Substitutions in a nanobody against a Dubosiella transcriptional regulator

The starting design was a nanobody modelled against a BlaI/MecI/CopY family transcriptional regulator from Dubosiella, or possibly one domain of it. All structures and effects on binding described here were computed, and none was tested by experiment.

Target: MKILTGREFEVMKVIWDANKSLSAGEIQNKLPDLSIYSVQQVLRKLLKDGFVYIEKSKIQVKALTRFFAPVIKESDYVHSFISPQSSFEIASWLIQETQDKEAIQRIEKLIREKKKEWESLDE

Starting nanobody: QVQLQESGGGLVQAGGSLRLSCAASGNTSSIFTEGWYRQAPGKEREFVAGIIWGTITKYADSVKGRFTISRDNAKNTVYLQMNSLKPEDTAVYYCAVSSNLAAIVTGEWDYWGQGTQVTVSS

Backbone model:
Amino acid sequence: MKILTGREFEVMKVIWDANKSLSAGEIQNKLPDLSIYSVQQVLRKLLKDGFVYIEKSKIQVKALTRFFAPVIKESDYVHSFISPQSSFEIASWLIQETQDKEAIQRIEKLIREKKKEWESLDE
Amino acid sequence: QVQLQESGGGLVQAGGSLRLSCAASGNTSSIFTEGWYRQAPGKEREFVAGIIWGTITKYADSVKGRFTISRDNAKNTVYLQMNSLKPEDTAVYYCAVSSNLAAIVTGEWDYWGQGTQVTVSS
């Protein structure tokens, strides 16, 4: 199990929040307190550990530009460290606080599917 | 250096079950990702299932709902529970491990087992 450092988490958060793979330059644009060199060093560590992979490469401005995507989701990372009790509390808080009716419908579907699974095992 | 030993293969009738085991020995402290692959005669090796940190799982579409990957941290052993077996599941099954989480996406693994034969008769 590998825990992200503060800088590693900042870079991963930018990547997780994106809907697409990102270059080091695009990541640095979201983290103006870091130099491009620092971002590249963090990315090298994240590649070595396997938190990111190079999804694609393109030639831009006479150089090969690599685009990074996450290997695991943010929810996967968080879930690997928290207890079942904490997971329940977070889910309960989400249900109680959300105004997103589609999210509630998705959760309801998951509950129904789980209940069907349990009923088949009881038989 | 890490050594992997698969076991649990054999002959089973269609609809039956088998549990494959892959025991890891040696310097395993940095191994965080484990997977199962299979290779049928005349075909390329294909991904079956993978697990990261003993919790995050991924399955090939052809085995979802039938196969379950799990890990016993105390034994340094990863399992593949195979239920509802079909003749097309017949293959040599290989385990693989890596210190890099991306192995499950890239297919680049540090160590491979020798394989165990699974034969499903109709």
């Amino acid at each position: 199990m590998k825990i992200l450092t503060g800088r590693e988490f900042e870079v991963m958060k930018v990547i997780w929040d994106a809907n697409k793979s990102l270059s080091a330059g695009e990541i640095q644009n979201k983290l103006p307190d870091l130099s491009i060199y620092s971002v590249q060093q963090v990315l090298r560590k994240l590649l070595k550990d396997g938190f990111v992979y190079i999804e694609k490469s393109k030639i831009q401005v006479k150089a090969l530009t690599r685009f990074f995507a996450p290997v695991i989701k943010e929810s996967d990372y968080v879930h690997s460290f928290i207890s079942p009790q904490s997971s329940f509390e977070i889910a309960s808080w989400l249900i109680q606080e959300t105004q997103d009716k589609e999210a509630i419908q998705r959760i309801e579907k998951l509950i129904r599917e789980k209940k069907k699974e349990w009923e088949s095992l009881d038989e | 250096q890490v050594q992997l030993q698969e076991s649990g293969g054999g002959l089973v009738q269609a609809g039956g079950s088998l549990r494959l085991s892959c025991a890891a020995s040696g310097n395993t402290s940095s191994i965080f990702t484990e997977g199962w692959y299979r290779q049928a005669p005349g075909k390329e090796r294909e991904f079956v299932a993978g697990i990261i940190w003993g919790t995050i799982t991924k399955y090939a579409d052809s085995v979802k709902g039938r196969f379950t990957i799990s890990r016993d941290n105390a034994k340094n052993t990863v399992y593949l529970q195979m239920n509802s077996l079909k003749p097309e599941d017949t293959a040599v099954y290989y385990c693989a491990v890596s210190s890099n989480l991306a192995a499950i996406v890239t297919g680049e693994w540090d160590y491979w087992g020798q394989g165990t034969q699974v034969t499903v008769s109709s």

Residues are numbered sequentially along each chain, without an antibody numbering scheme. In CDR1, F32 rested against target M1. In CDR2, W53 covered a broad patch, and I56 met target I72 and D76. In CDR3, N100 hydrogen-bonded to the backbone of target L47 and K48 in a helix, while L101, A102 and V105 followed the adjoining loop and strand from target D49 to Y53. Every substitution below was made in the nanobody.

Round 1. L101F/A102M changed neighbours in CDR3. L101 had shared a backbone hydrogen bond with target D49 and lain against G50 and F51, and A102 had touched target G50. Predicted affinity was much lower than for the starting design, which remained the running best. The variant had no reliable pose. Two larger side chains may have crowded this loop, though neither was tested alone.

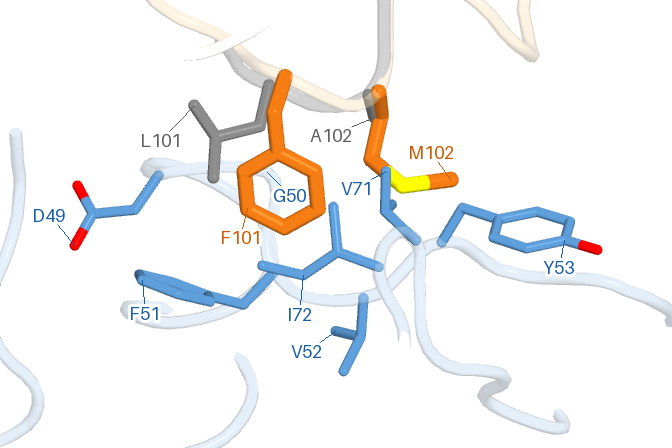
L101F/A102M laid onto the earlier pose near target D49, G50 and F51, with old side chains gray, new ones orange and target residues blue. The close-ups each come from a single predicted structure, whose polar contacts are dashed; the text counts only contacts that most of the models share.

Round 2. I56R put a long, positively charged side chain where isoleucine had contacted target I72 and D76. It ranked worse than the running best and was dropped. Its placement was uncertain. A nearby aspartate does not guarantee a salt bridge, and compact nonpolar contact may have mattered more here.

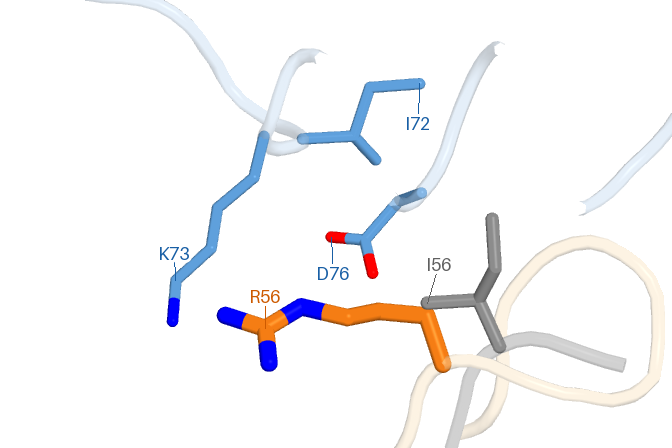
I56R with target I72, K73 and D76.

Round 3. N100H replaced the asparagine that hydrogen-bonded to the backbone of target L47 and K48. Predicted binding was sharply reduced, so N100 stayed. No dependable binding geometry emerged. Histidine can also donate hydrogen bonds, but its ring probably could not reproduce the reach and angle of the small amide.

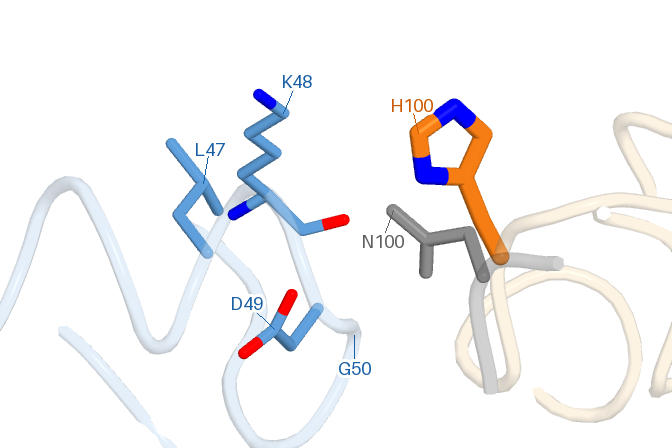
N100H beside target L47, K48, D49 and G50.

Round 4. F32M/I56Y exchanged the ring touching target M1 for a flexible chain, and the isoleucine beside target I72 and D76 for a ring. The variant was a far poorer predicted binder and was set aside. It could not be placed with confidence. Tyrosine may have been too bulky at 56, but the effect of F32M could not be separated.

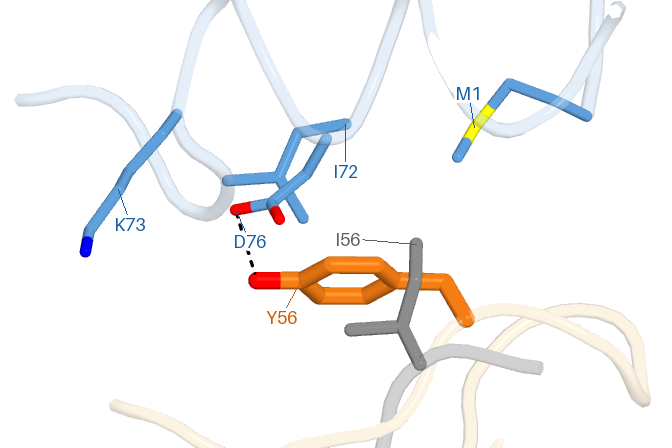
I56Y with target M1, I72, K73 and D76.

Round 5. T55S/L101E altered a threonine that only grazed target S80 and the leucine lying against target G50 and F51. The pair ranked far worse and was discarded. Its pose was unresolved. A negative charge on a nonpolar patch close to target D49 was a plausible cause, although T55S may have contributed.

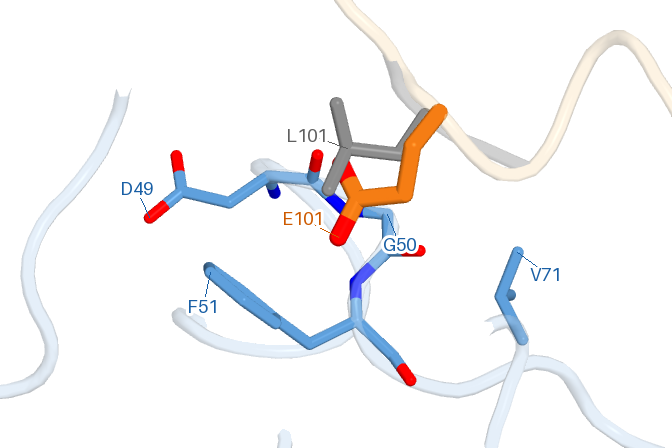
L101E laid onto the earlier pose, with target D49, G50, F51 and V71.

Round 6. I56S shortened the side chain that met target I72 and D76. It was predicted to be very harmful, and the starting design remained the running best. The model gave no trustworthy pose. Together with the arginine result, this suggested that the position needed isoleucine's nonpolar bulk.

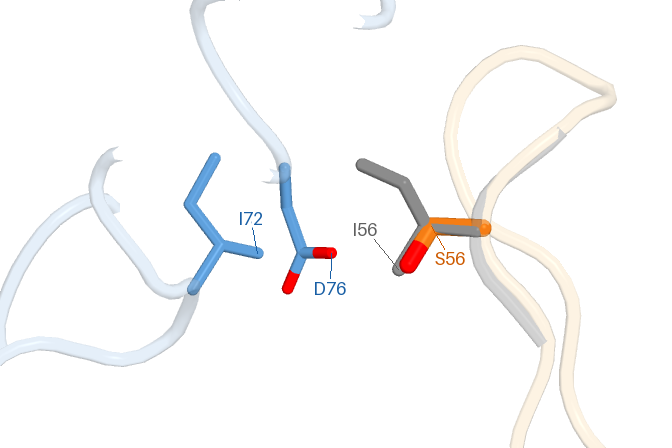
I56S laid onto the earlier pose next to target I72 and D76.

Round 7. F32I/N100Y changed both the contact with target M1 and the residue bonded to the backbone of target L47 and K48. Predicted affinity was far lower, and neither substitution was kept. The interface could not be modelled reliably. A ring at 100 may again have disrupted the hydrogen bonds, though F32I's share was unknown.

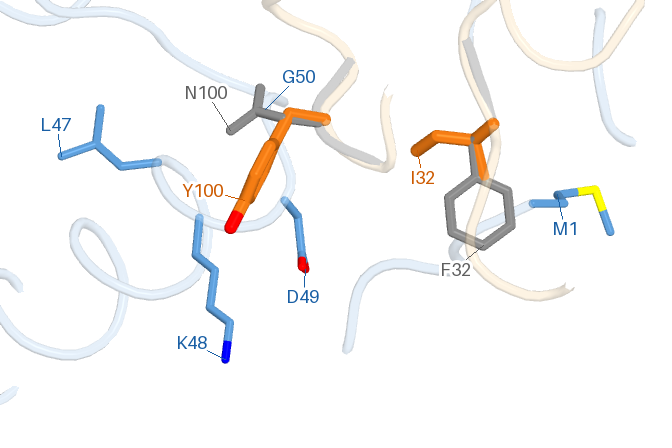
F32I/N100Y laid onto the earlier pose near target M1, L47 and K48.

Round 8. W53S removed a large ring system that had touched target M1, K2, F51, I72, Y77 and S80. Predicted binding was improved, and the variant became the running best. S53 retained contact only with target M1, while nanobody A102 now reached target V71. The lost contacts did not explain the gain. Perhaps the tryptophan had kept the other loops from settling comfortably.

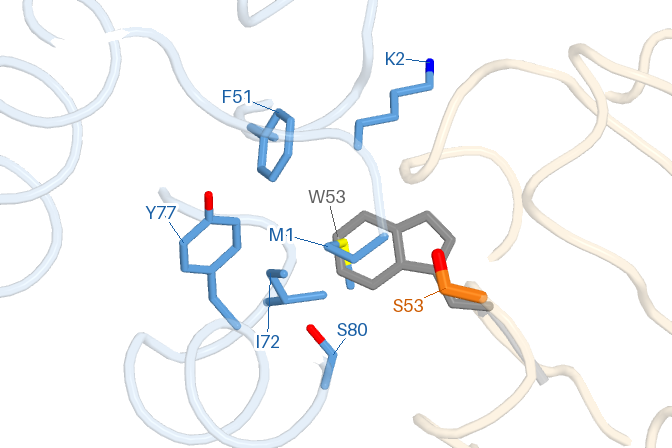
W53S with target M1, K2, F51, I72, Y77 and S80.

Round 9. L101M/V105I changed the leucine on target G50 and F51 and the valine against target Y53. The variant ranked better than the running best, and both substitutions were carried forward. M101 preserved leucine's contacts, including the backbone bond to target D49. I105 touched target V71 as well as Y53, while nanobody A102 lost contact with target G50 and V71. Methionine's flexibility, isoleucine's added reach or both may have improved the fit.

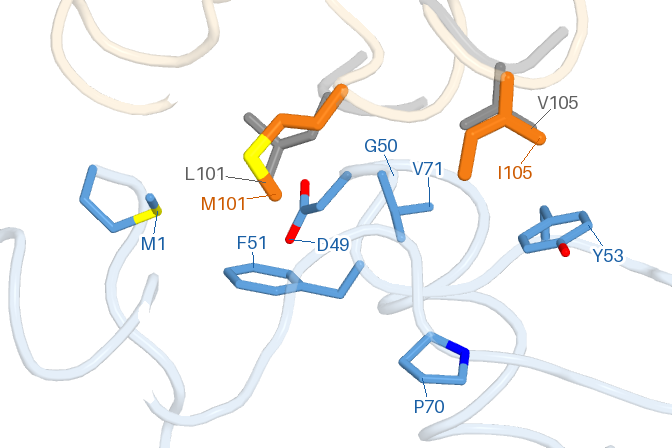
L101M/V105I among target D49, G50, F51, Y53 and V71.

Round 10. K58Y/I105F introduced aromatic rings in place of a CDR2 lysine with no lasting target contact and the isoleucine touching target Y53 and V71. Predicted affinity was higher, making this the running best. Y58 formed a hydrogen bond to the backbone of target V71, and F105 lay against target Y53 and V71. Meanwhile, nanobody F32 lost a contact with target K2, S99 lost a backbone hydrogen bond to that same lysine, and N100 lost its bond to target L47. The new bond and the broader side chain at 105 may together have outweighed these losses.

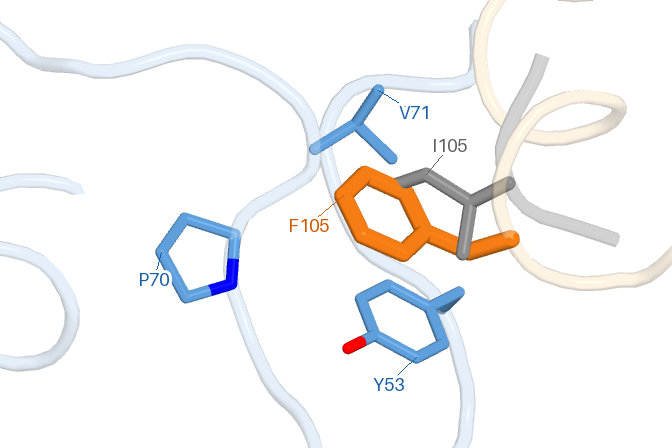
I105F with target Y53, P70 and V71.

Round 11. F105P replaced the phenyl ring against target Y53 and V71 with proline. This was a much poorer predicted binder, so F105 was retained. Proline still touched both target residues, showing that the same partners need not mean an equally good fit. It probably covered less surface, and may also have constrained the CDR3 backbone.

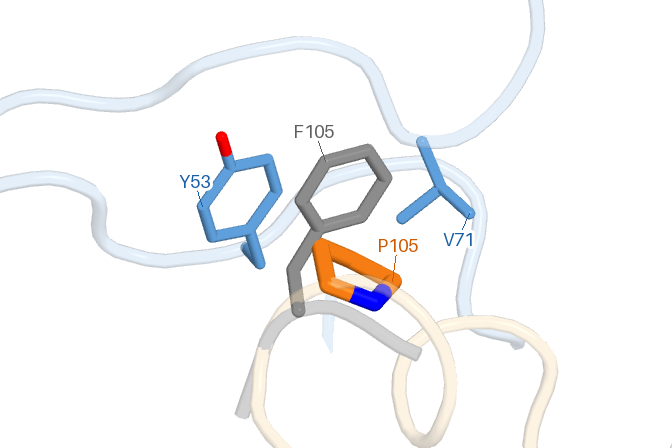
F105P beside target Y53 and V71.

Round 12. I52L/F105V reshaped a CDR2 residue that brushed target V71 and I72, and restored valine at the contact with target Y53 and V71. It ranked far worse than the running best and was dropped. V105 kept both partners, but L52 grazed only target I72. Nanobody N100 regained its bond to target L47, while Y58 lost its bond to target V71. That loss and the smaller side chain at 105 were plausible causes, though neither substitution was isolated.

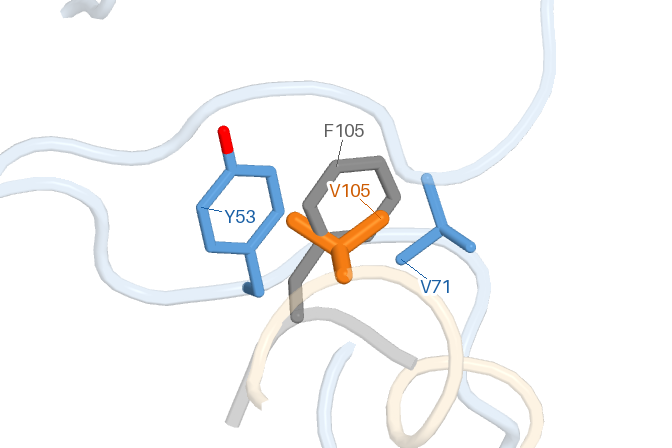
F105V with target Y53 and V71.

Round 13. Y58N/M101L changed the tyrosine bonded to target V71 and the methionine that by then touched target M1, G50 and F51. Predicted binding was greatly reduced, and the running best stood. N58 made no steady contact. L101 lay against target G50 and F51 and formed the backbone bond to D49, while nanobody F32 gained contact with target M1 and K2, and S53 with target M1. Asparagine was probably too short to reach the V71 backbone, although the return to leucine may also have mattered.

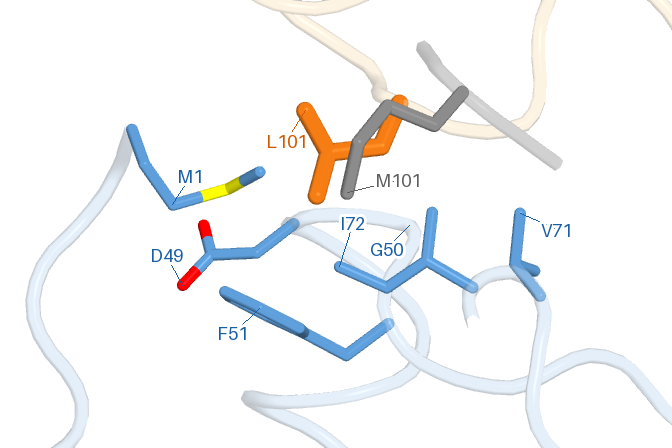
M101L with target M1, D49, G50 and F51.

Round 14. F32N placed a small polar residue at a CDR1 position that no longer contacted the target consistently. It was predicted to be helpful and joined the running best. N32 made no steady contact either, so the interface offered no direct explanation. Removing an unused hydrophobic ring may have suited the loop.

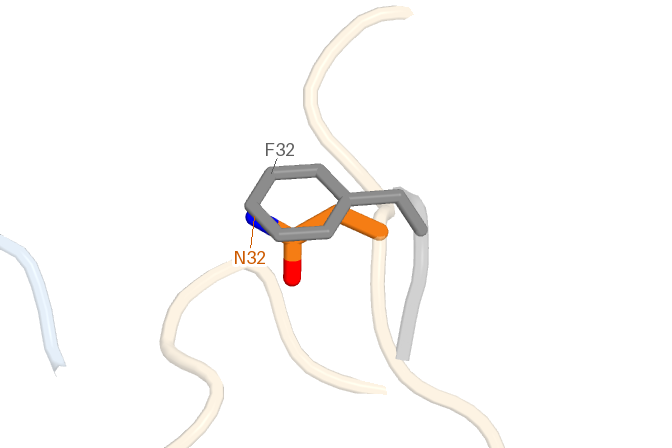
F32N, with no target residue close enough to be drawn.

Round 15. I104V trimmed a CDR3 side chain that had no persistent target contact. Predicted binding was essentially unchanged, and I104 was kept. V104 only skimmed target V71, consistent with a position at the edge of the interface.

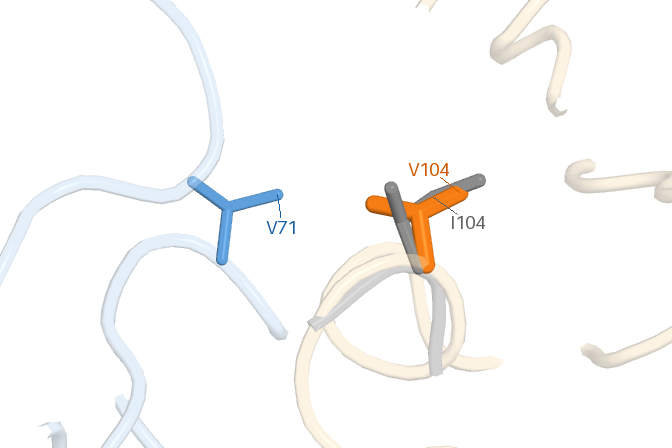
I104V near target V71.

The best design overall came from round 14 and carried F32N/W53S/K58Y/L101M/V105F. It ranked far better than the starting design, and its interface was predicted with confidence.

Final nanobody: QVQLQESGGGLVQAGGSLRLSCAASGNTSSINTEGWYRQAPGKEREFVAGIISGTITYYADSVKGRFTISRDNAKNTVYLQMNSLKPEDTAVYYCAVSSNMAAIFTGEWDYWGQGTQVTVSS

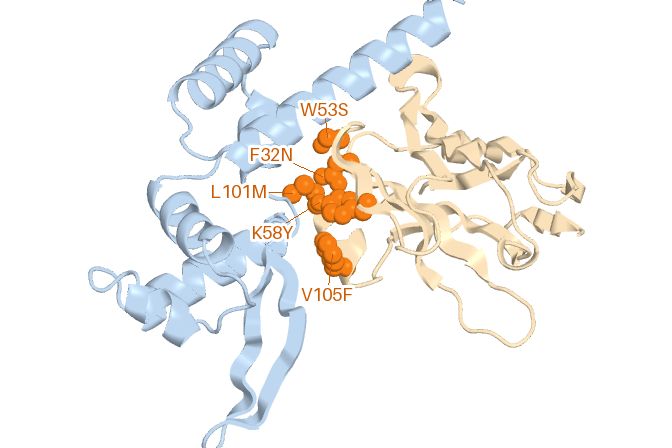
The final complex, with the target pale blue, the nanobody pale orange and side chains that differ from the start shown as orange spheres.

For this target, the predictions favor nonpolar contacts flanked by hydrogen bonds to its backbone. Nanobody positions 56, 58, 100, 101 and 105 carried the final interface. They favor isoleucine at 56 against target D76, and a small amide at 100, which in the final model bonded to both target L47 and K48. A large aromatic at 105 suited target Y53 and V71. Tyrosine at 58, reaching the backbone of target V71, and flexible methionine at 101, over target M1, G50 and F51, also appeared suitable, though both were only tested in paired substitutions.

The predictions argue against arginine or serine at 56, rings at 100 and proline at 105. With less certainty, they disfavor charge or extra bulk around 101 and shorter side chains at 58 and 105. They also favor small polar residues over aromatics at 53 and, once it has left the interface, at 32, so a side chain with many contacts is not necessarily worth keeping.